Designing a nanobody against phage tail assembly chaperone G

A methionine sat at the end of a helical stretch crowded with acidic side chains. It marked the site we will look at, on phage tail assembly chaperone G from Carnobacterium divergens.

Here is the target sequence, which may be one domain of the protein: MPKPLELTLIDSEGNKNHFKQERVPMRKMIEALQLQDEFEMGLIQTNVDGVTKKLEFVAGCFDDSRVTAESIIEGLDAREFKSKIQNIISNVMGMDDADPKEQEN

And here is the starting binder, a nanobody of 126 residues: EVQLVESGGGLVQAGDSLRLSCTASGRTSDIRLTAWFRQAPGKEREFVSVINRILGTTDYADSVRGRFSISADSAKNTVYLQMNSLKPEDTAVYYCAVLADVSDPGAPPGAKQIHWGQGTQVTVSS

This is the structural model for those sequences.
């Protein structure tokens, strides 16, 4: 059994909510690879756009509707972006030990 | 290898339309994405539009959304950019670009490369 995707977000009332996503279809892997191609081709021209596209992708991996780009923006500590958001993207692409520099587009 | 030829640029008045073409030749099966960029004098090159031929998805820069439309004719290996309601600020050299797999025997596995056309000038007078 593959390890589920996990994310913990603090909501507007200060509650910790733990989300697990067990199934990630191959469509998501294809979408992650396309996102990587968009970064490599220079289609994403600002750092804000780059972060936003990554958050939208990650939110779309979870079936729970409470996981959205906005709930991640508000509920995830910014210092955890690399360890949580970029790690999820890497895992969906099938890269368990991805080089951090390969993900910094 | 992949080669790109742009055409369709020109001088037009504000409010006019133009259609740009980007025709690919060579190893076109390696192409993953086709995009249009533009560069005005003294400015950085900026993204305009992209089409993914596998997923069929398209995207646009905010400054052109609703006015420009990207499409593809796979039988002709050609991608089009339909530019409507042109404004003087759309004046630029427009470049077609593709992201393609590298098939050279000495290249690392999974290597990719961006191929650029030579550009076509679009000038919109007020």
């Amino acid at each position: 059994m593959p390890k589920p995707l996990e994310l913990t977000l603090i909501d507007s009332e200060g509650n910790k909510n733990h989300f697990k996503q067990e199934r990630v279809p191959m469509r998501k892997m294809i979408e992650a690879l396309q996102l990587q191609d968009e970064f490599e081709m220079g289609l994403i021209q600002t750092n804000v756009d780059g972060v936003t596209k990554k958050l939208e992708f990650v939110a779309g991996c979870f079936d729970d509707s409470r996981v959205t780009a906005e709930s991640i923006i508000e509920g995830l500590d910014a210092r955890e972006f690399k360890s949580k958001i970029q790690n999820i993207i890497s895992n969906v692409m099938g890269m368990d030990d991805a080089d951090p520099k390969e993900q910094e587009n | 290898e992949v080669q790109l030829v742009e055409s369709g640029g020109g001088l037009v008045q504000a409010g006019d339309s133009l259609r740009l073409s980007c025709t690919a030749s060579g190893r076109t099966s390696d192409i993953r994405l086709t995009a249009w960029f533009r560069q005005a004098p003294g400015k950085e090159r900026e993204f305009v539009s992209v089409i993914n031929r596998i997923l069929g998805t398209t995207d646009y820069a905010d400054s052109v959304r609703g006015r420009f439309s990207i499409s593809a004719d796979s039988a002709k290996n050609t991608v089009y950019l339909q530019m409507n309601s042109l404004k003087p600020e759309d004046t630029a050299v427009y470049y077609c670009a593709v992201l393609a797999d590298v098939s050279d025997p000495g290249a690392p596995p999974g290597a990719k490369q961006i191929h650029w056309g030579q550009g076509t000038q679009v000038t919109v007078s007020s």

Positions are numbered sequentially along each chain, not by an antibody scheme. No affinity was measured here; the structures and outcomes are all predictions. A script chose the edits and applied them to the best design so far, which I will call the template.

We begin with two edits in CDR2, R to K at position 53 and T to H at position 57. In predicted binding, they made the design superior to the start. The starting nanobody had no reliable placement on the target. Now its H57 grazed target Q34, while its K53 found no lasting partner. Such sparse contacts did not explain the gain, and neither edit could be credited alone. Both went into the template.

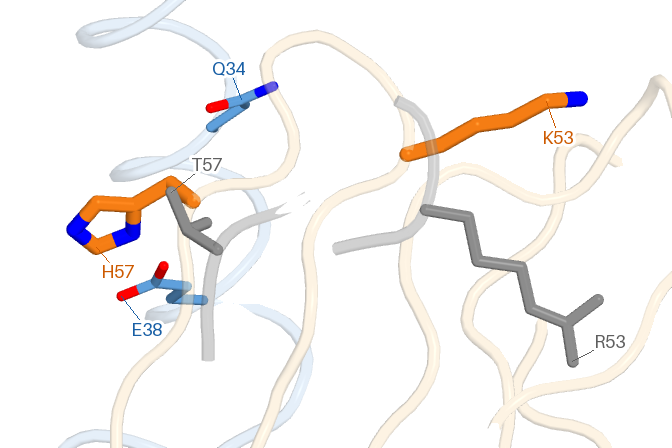
R to K at position 53 and T to H at position 57, with old side chains gray, new ones orange, and target Q34 and E38 blue. Dashes in these pictures mark polar contacts in a single prediction; some don't hold up in repeat predictions, and the text doesn't count them.

The next edit was L to Q at position 55, and the computed verdict was destabilizing for binding. The CDR2 leucine had rested against target R27 and I30. With glutamine, the binder could not be placed with confidence. A polar amide was probably a poor match for isoleucine and the hydrocarbon stem of arginine.

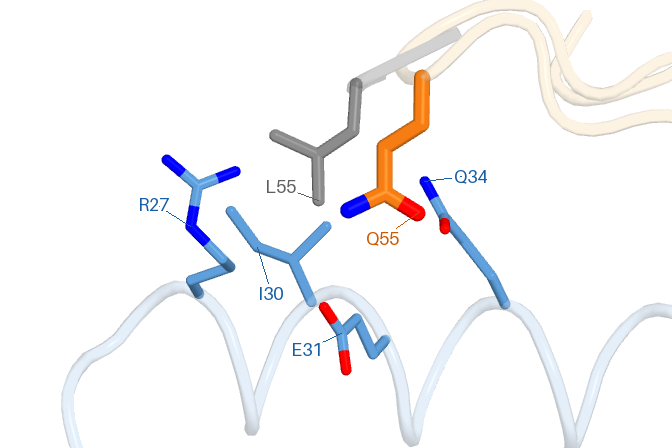
L to Q at position 55, with target R27, I30, E31 and Q34.

R to F at position 32, together with N to S at position 52, was expected to weaken binding. In CDR1, R32 had formed a salt bridge with target D37, which phenylalanine only brushed. In CDR2, serine kept asparagine's packing against target Q34, but hydrogen bonded to it instead of target E38. Binder L55 also lost target R27, and binder K112 lost its bridge to target E40. The missing charge pairs were a plausible cause, though the edits were not separated.

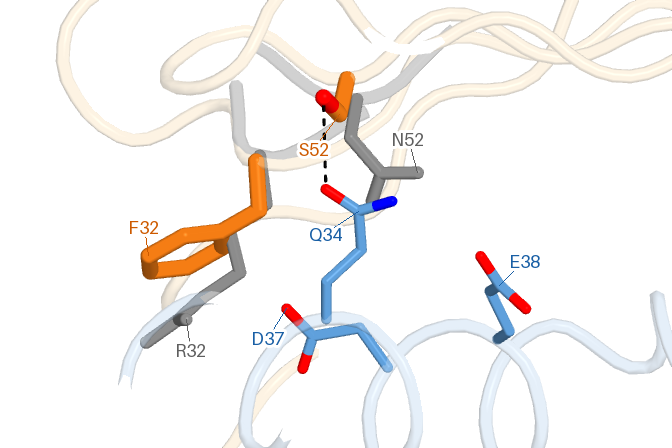
R to F at position 32 and N to S at position 52, with target Q34, D37 and E38.

For N to R at position 52 with V to L at position 98, the model said the interface weakened. Binder N52 had contacted target Q34 and E38, while V98, in CDR3, had just reached target M41. Afterward no dependable complex emerged, so the contacts could not say which edit was responsible.

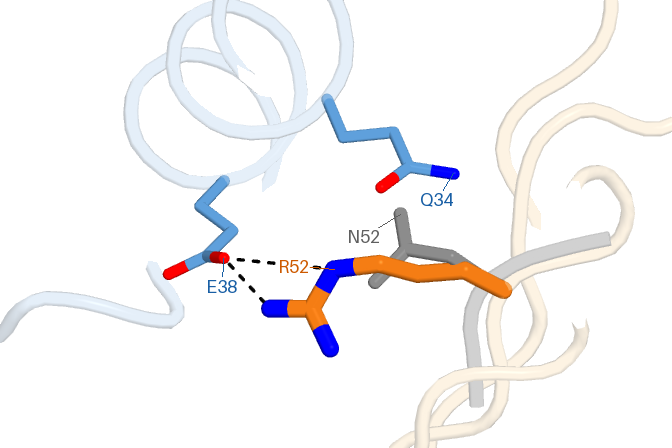
N to R at position 52, with target Q34 and E38.

Were L to T at position 55 adopted, the prediction ran, the target would be held more weakly. Leucine's packing against target R27 and I30 again gave way to an uncertain placement. Two polar replacements had now fared worse, suggesting that this patch preferred a hydrophobic partner.

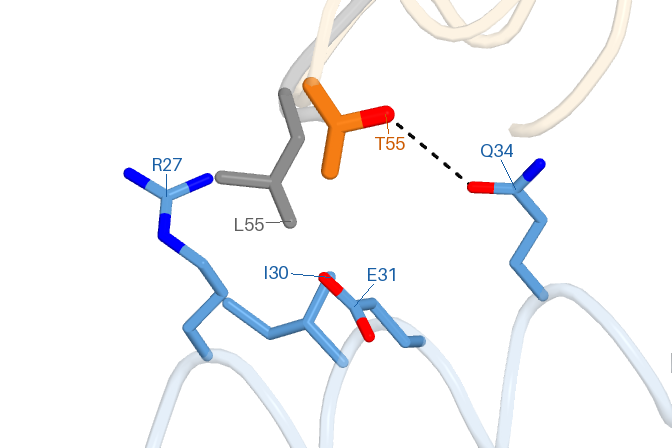
L to T at position 55, with target R27, I30, E31 and Q34.

K to R at position 112 came out as about no change from the template in predicted binding. This CDR3 lysine had formed salt bridges with target D37 and E40, and arginine made both too. The positive charge seemed to matter more than the group carrying it. The template kept lysine.

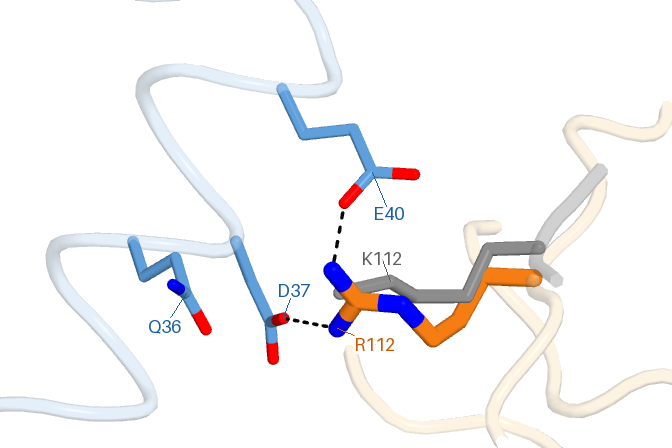
K to R at position 112, with target Q36, D37 and E40.

I to F at position 114 made the binder far inferior to the template in modelled binding. The CDR3 isoleucine had leaned on target M41, our methionine, and with phenylalanine the binder had no clear position. Both are hydrophobic, so the ring's size or shape was the likelier trouble.

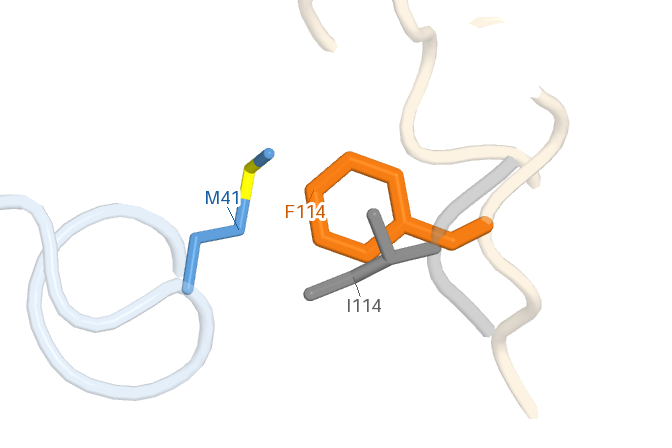
I to F at position 114, with target M41.

For N to G at position 52, the computed verdict was roughly neutral for binding. Glycine gave up the hydrogen bond to target E38 and scarcely met target Q34. Meanwhile binder L33 gained packing against both, and binder L99 against target M41, which may have compensated. Asparagine stayed in the template.

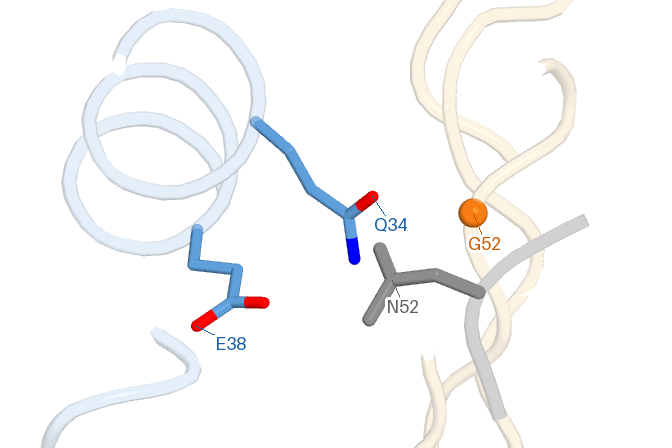
N to G at position 52, with target Q34 and E38.

L to V at position 33 was expected to weaken binding. In CDR1, valine lay against target D37 and M41, as leucine had. Elsewhere, binder L55 traded target R27 for Q34, and binder L99 picked up target M41. These shifts did not clearly account for the decline.

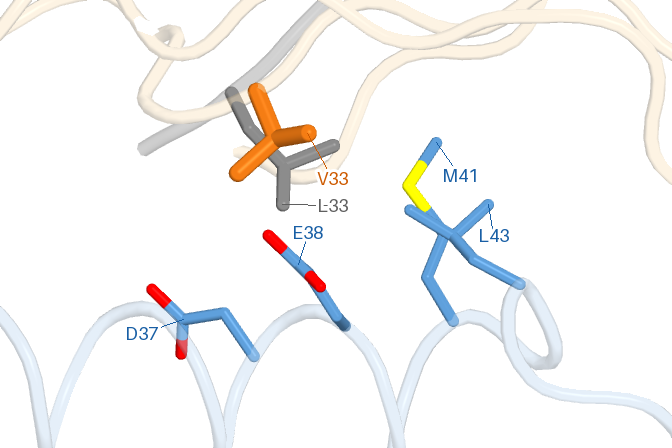
L to V at position 33, with target D37, E38, M41 and L43.

R to E at position 32, the model said, greatly weakened the interface. Arginine had paired with target D37, and with glutamate there was no trustworthy arrangement of the two chains. Attraction had presumably become repulsion, in keeping with the decline when phenylalanine removed the same bridge.

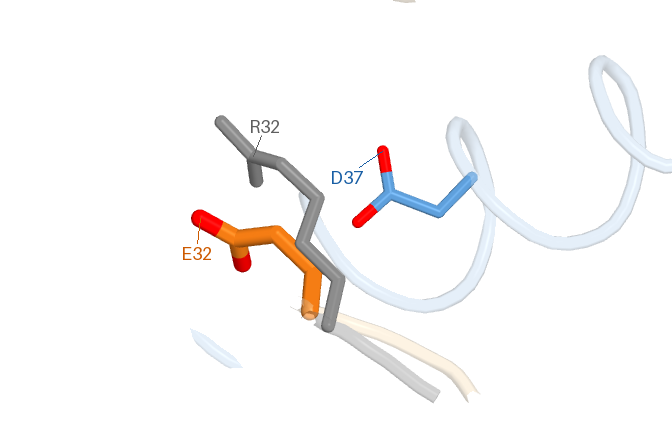
R to E at position 32, with target D37.

With N to F at position 52, the target was predicted to be held more tightly. The ring lay across target Q34 and E38, replacing the hydrogen bond to E38 with packing. Binder H57 gained a hydrogen bond to target E31, and binder L99 settled against target M41. Glutamine and glutamate have hydrocarbon stems beneath their polar tips, and covering these may have been worth more than a bond that the glycine design had managed without. F52 joined the template.

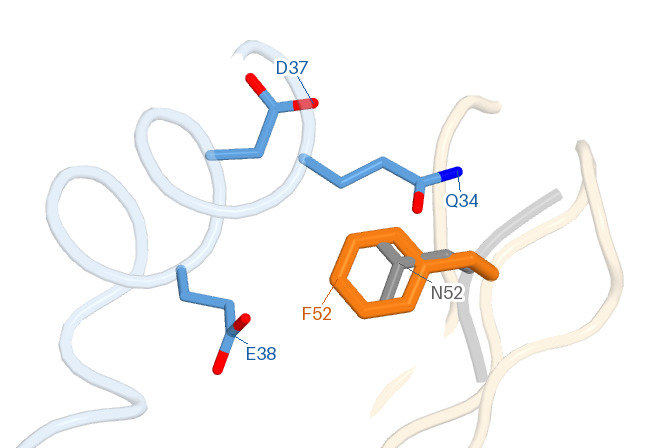
N to F at position 52, with target Q34, D37 and E38.

L to V at position 99 was a large predicted regression from that new template. The CDR3 leucine had spanned target D37 and M41, whereas valine reached only M41. Binder K112 gained packing against D37, but apparently that could not make up for the shorter side chain.

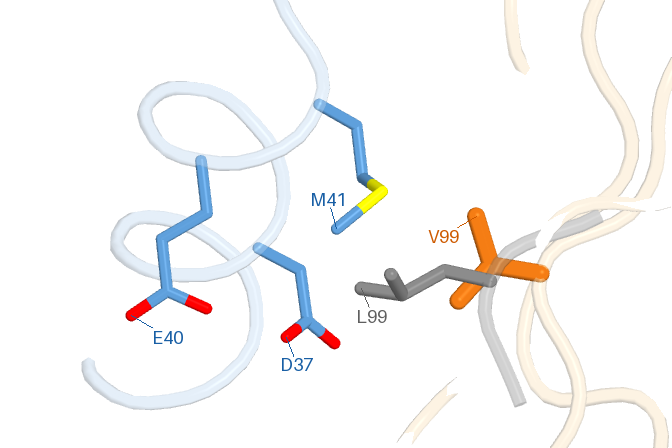
L to V at position 99, with target D37, E40 and M41.

L to Y at position 99 made the binder superior to the template in predicted binding. Tyrosine kept target D37 and M41, and added both packing and a hydrogen bond with target E40. Binder L33 gained target L43, and framework residues R45 and F47 made backbone hydrogen bonds to target Q45, though binder I54 lost its packing against target I30. A long ring with a polar tip seemed well suited to a methionine bordered by acids. Y99 was carried forward.

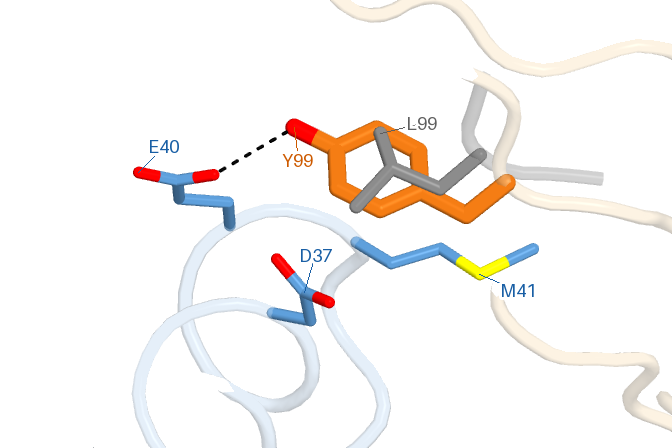
L to Y at position 99, with target D37, E40 and M41.

Then came F to D at position 52, and the computed verdict was strongly destabilizing for binding. Phenylalanine had covered target Q34 and E38, but aspartate left the placement unresolved. Since glycine had been tolerated in an earlier template, a negative charge beside E38 probably added to the cost of losing the ring.

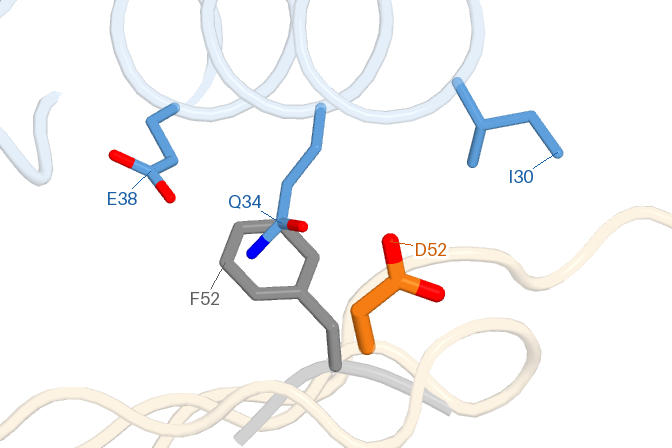
F to D at position 52, with target I30, Q34 and E38.

F to K at position 52, with A to Y at position 97, was expected to weaken binding severely. Binder F52 had lain on target Q34 and E38, and A97, in CDR3, had skimmed target M41. The edited binder found no convincing fit. Lysine might in principle have paired with E38, but the lost ring, crowding at 97, or both could have outweighed that.

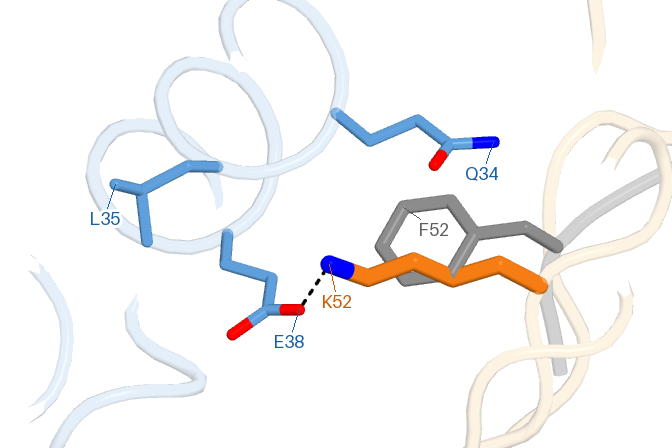
F to K at position 52, with target Q34, L35 and E38.

Had Y to S at position 99 been adopted, the target would have been held far more weakly, by prediction. Serine retained target M41 but lost D37 and E40. The contacts gained with target L43 and Q45 went too, although binder L33 and I54 recovered target D37 and I30, respectively. As with valine, the side chain appeared too short.

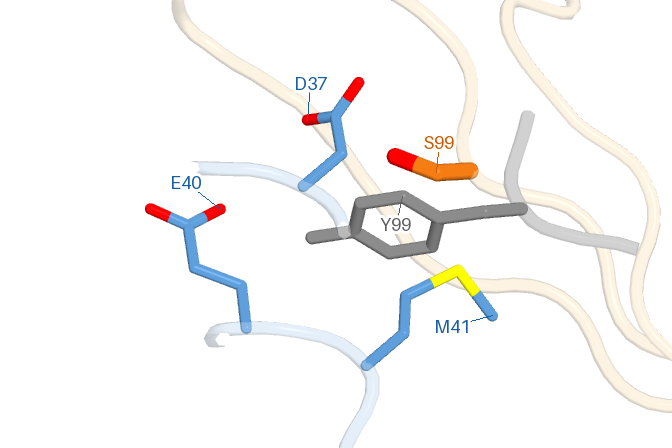
Y to S at position 99, with target D37, E40 and M41.

The best design therefore carried K53, H57, F52 and Y99. Its predicted binding was far better than the start's, and its interface was modelled with confidence.

Here is its sequence: EVQLVESGGGLVQAGDSLRLSCTASGRTSDIRLTAWFRQAPGKEREFVSVIFKILGHTDYADSVRGRFSISADSAKNTVYLQMNSLKPEDTAVYYCAVYADVSDPGAPPGAKQIHWGQGTQVTVSS

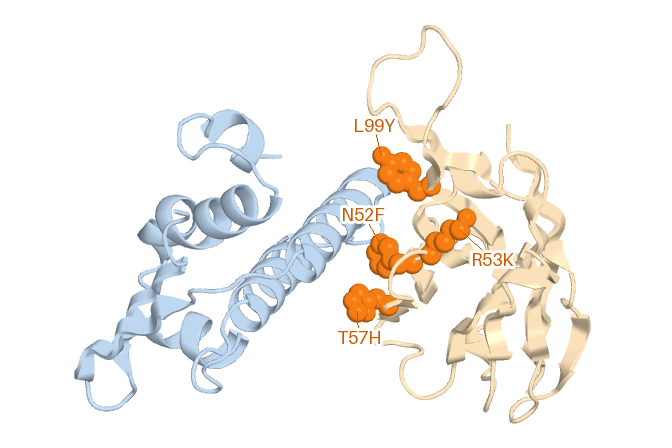
The whole final complex, with the target pale blue, the binder pale orange, and side chains that differ from the start as orange spheres.

So what did this target want? The predictions favored positive charges facing its acids: arginine at binder position 32 for target D37, and lysine or arginine at 112 for target D37 and E40. They favored rings against the helix, with phenylalanine at 52 over target Q34 and E38, and tyrosine at 99 across target D37, E40 and M41. They also favored aliphatic packing, with binder L33 and I114 on the methionine and binder L55 on target R27 and I30. Binder H57 met target E31, and the framework met target L43 and Q45, though those contacts were never tested alone.

The things to avoid, by these predictions, were acids at binder positions 32 and 52, polar side chains at 55, shorter ones at 33 and 99, and a bulky ring at 114.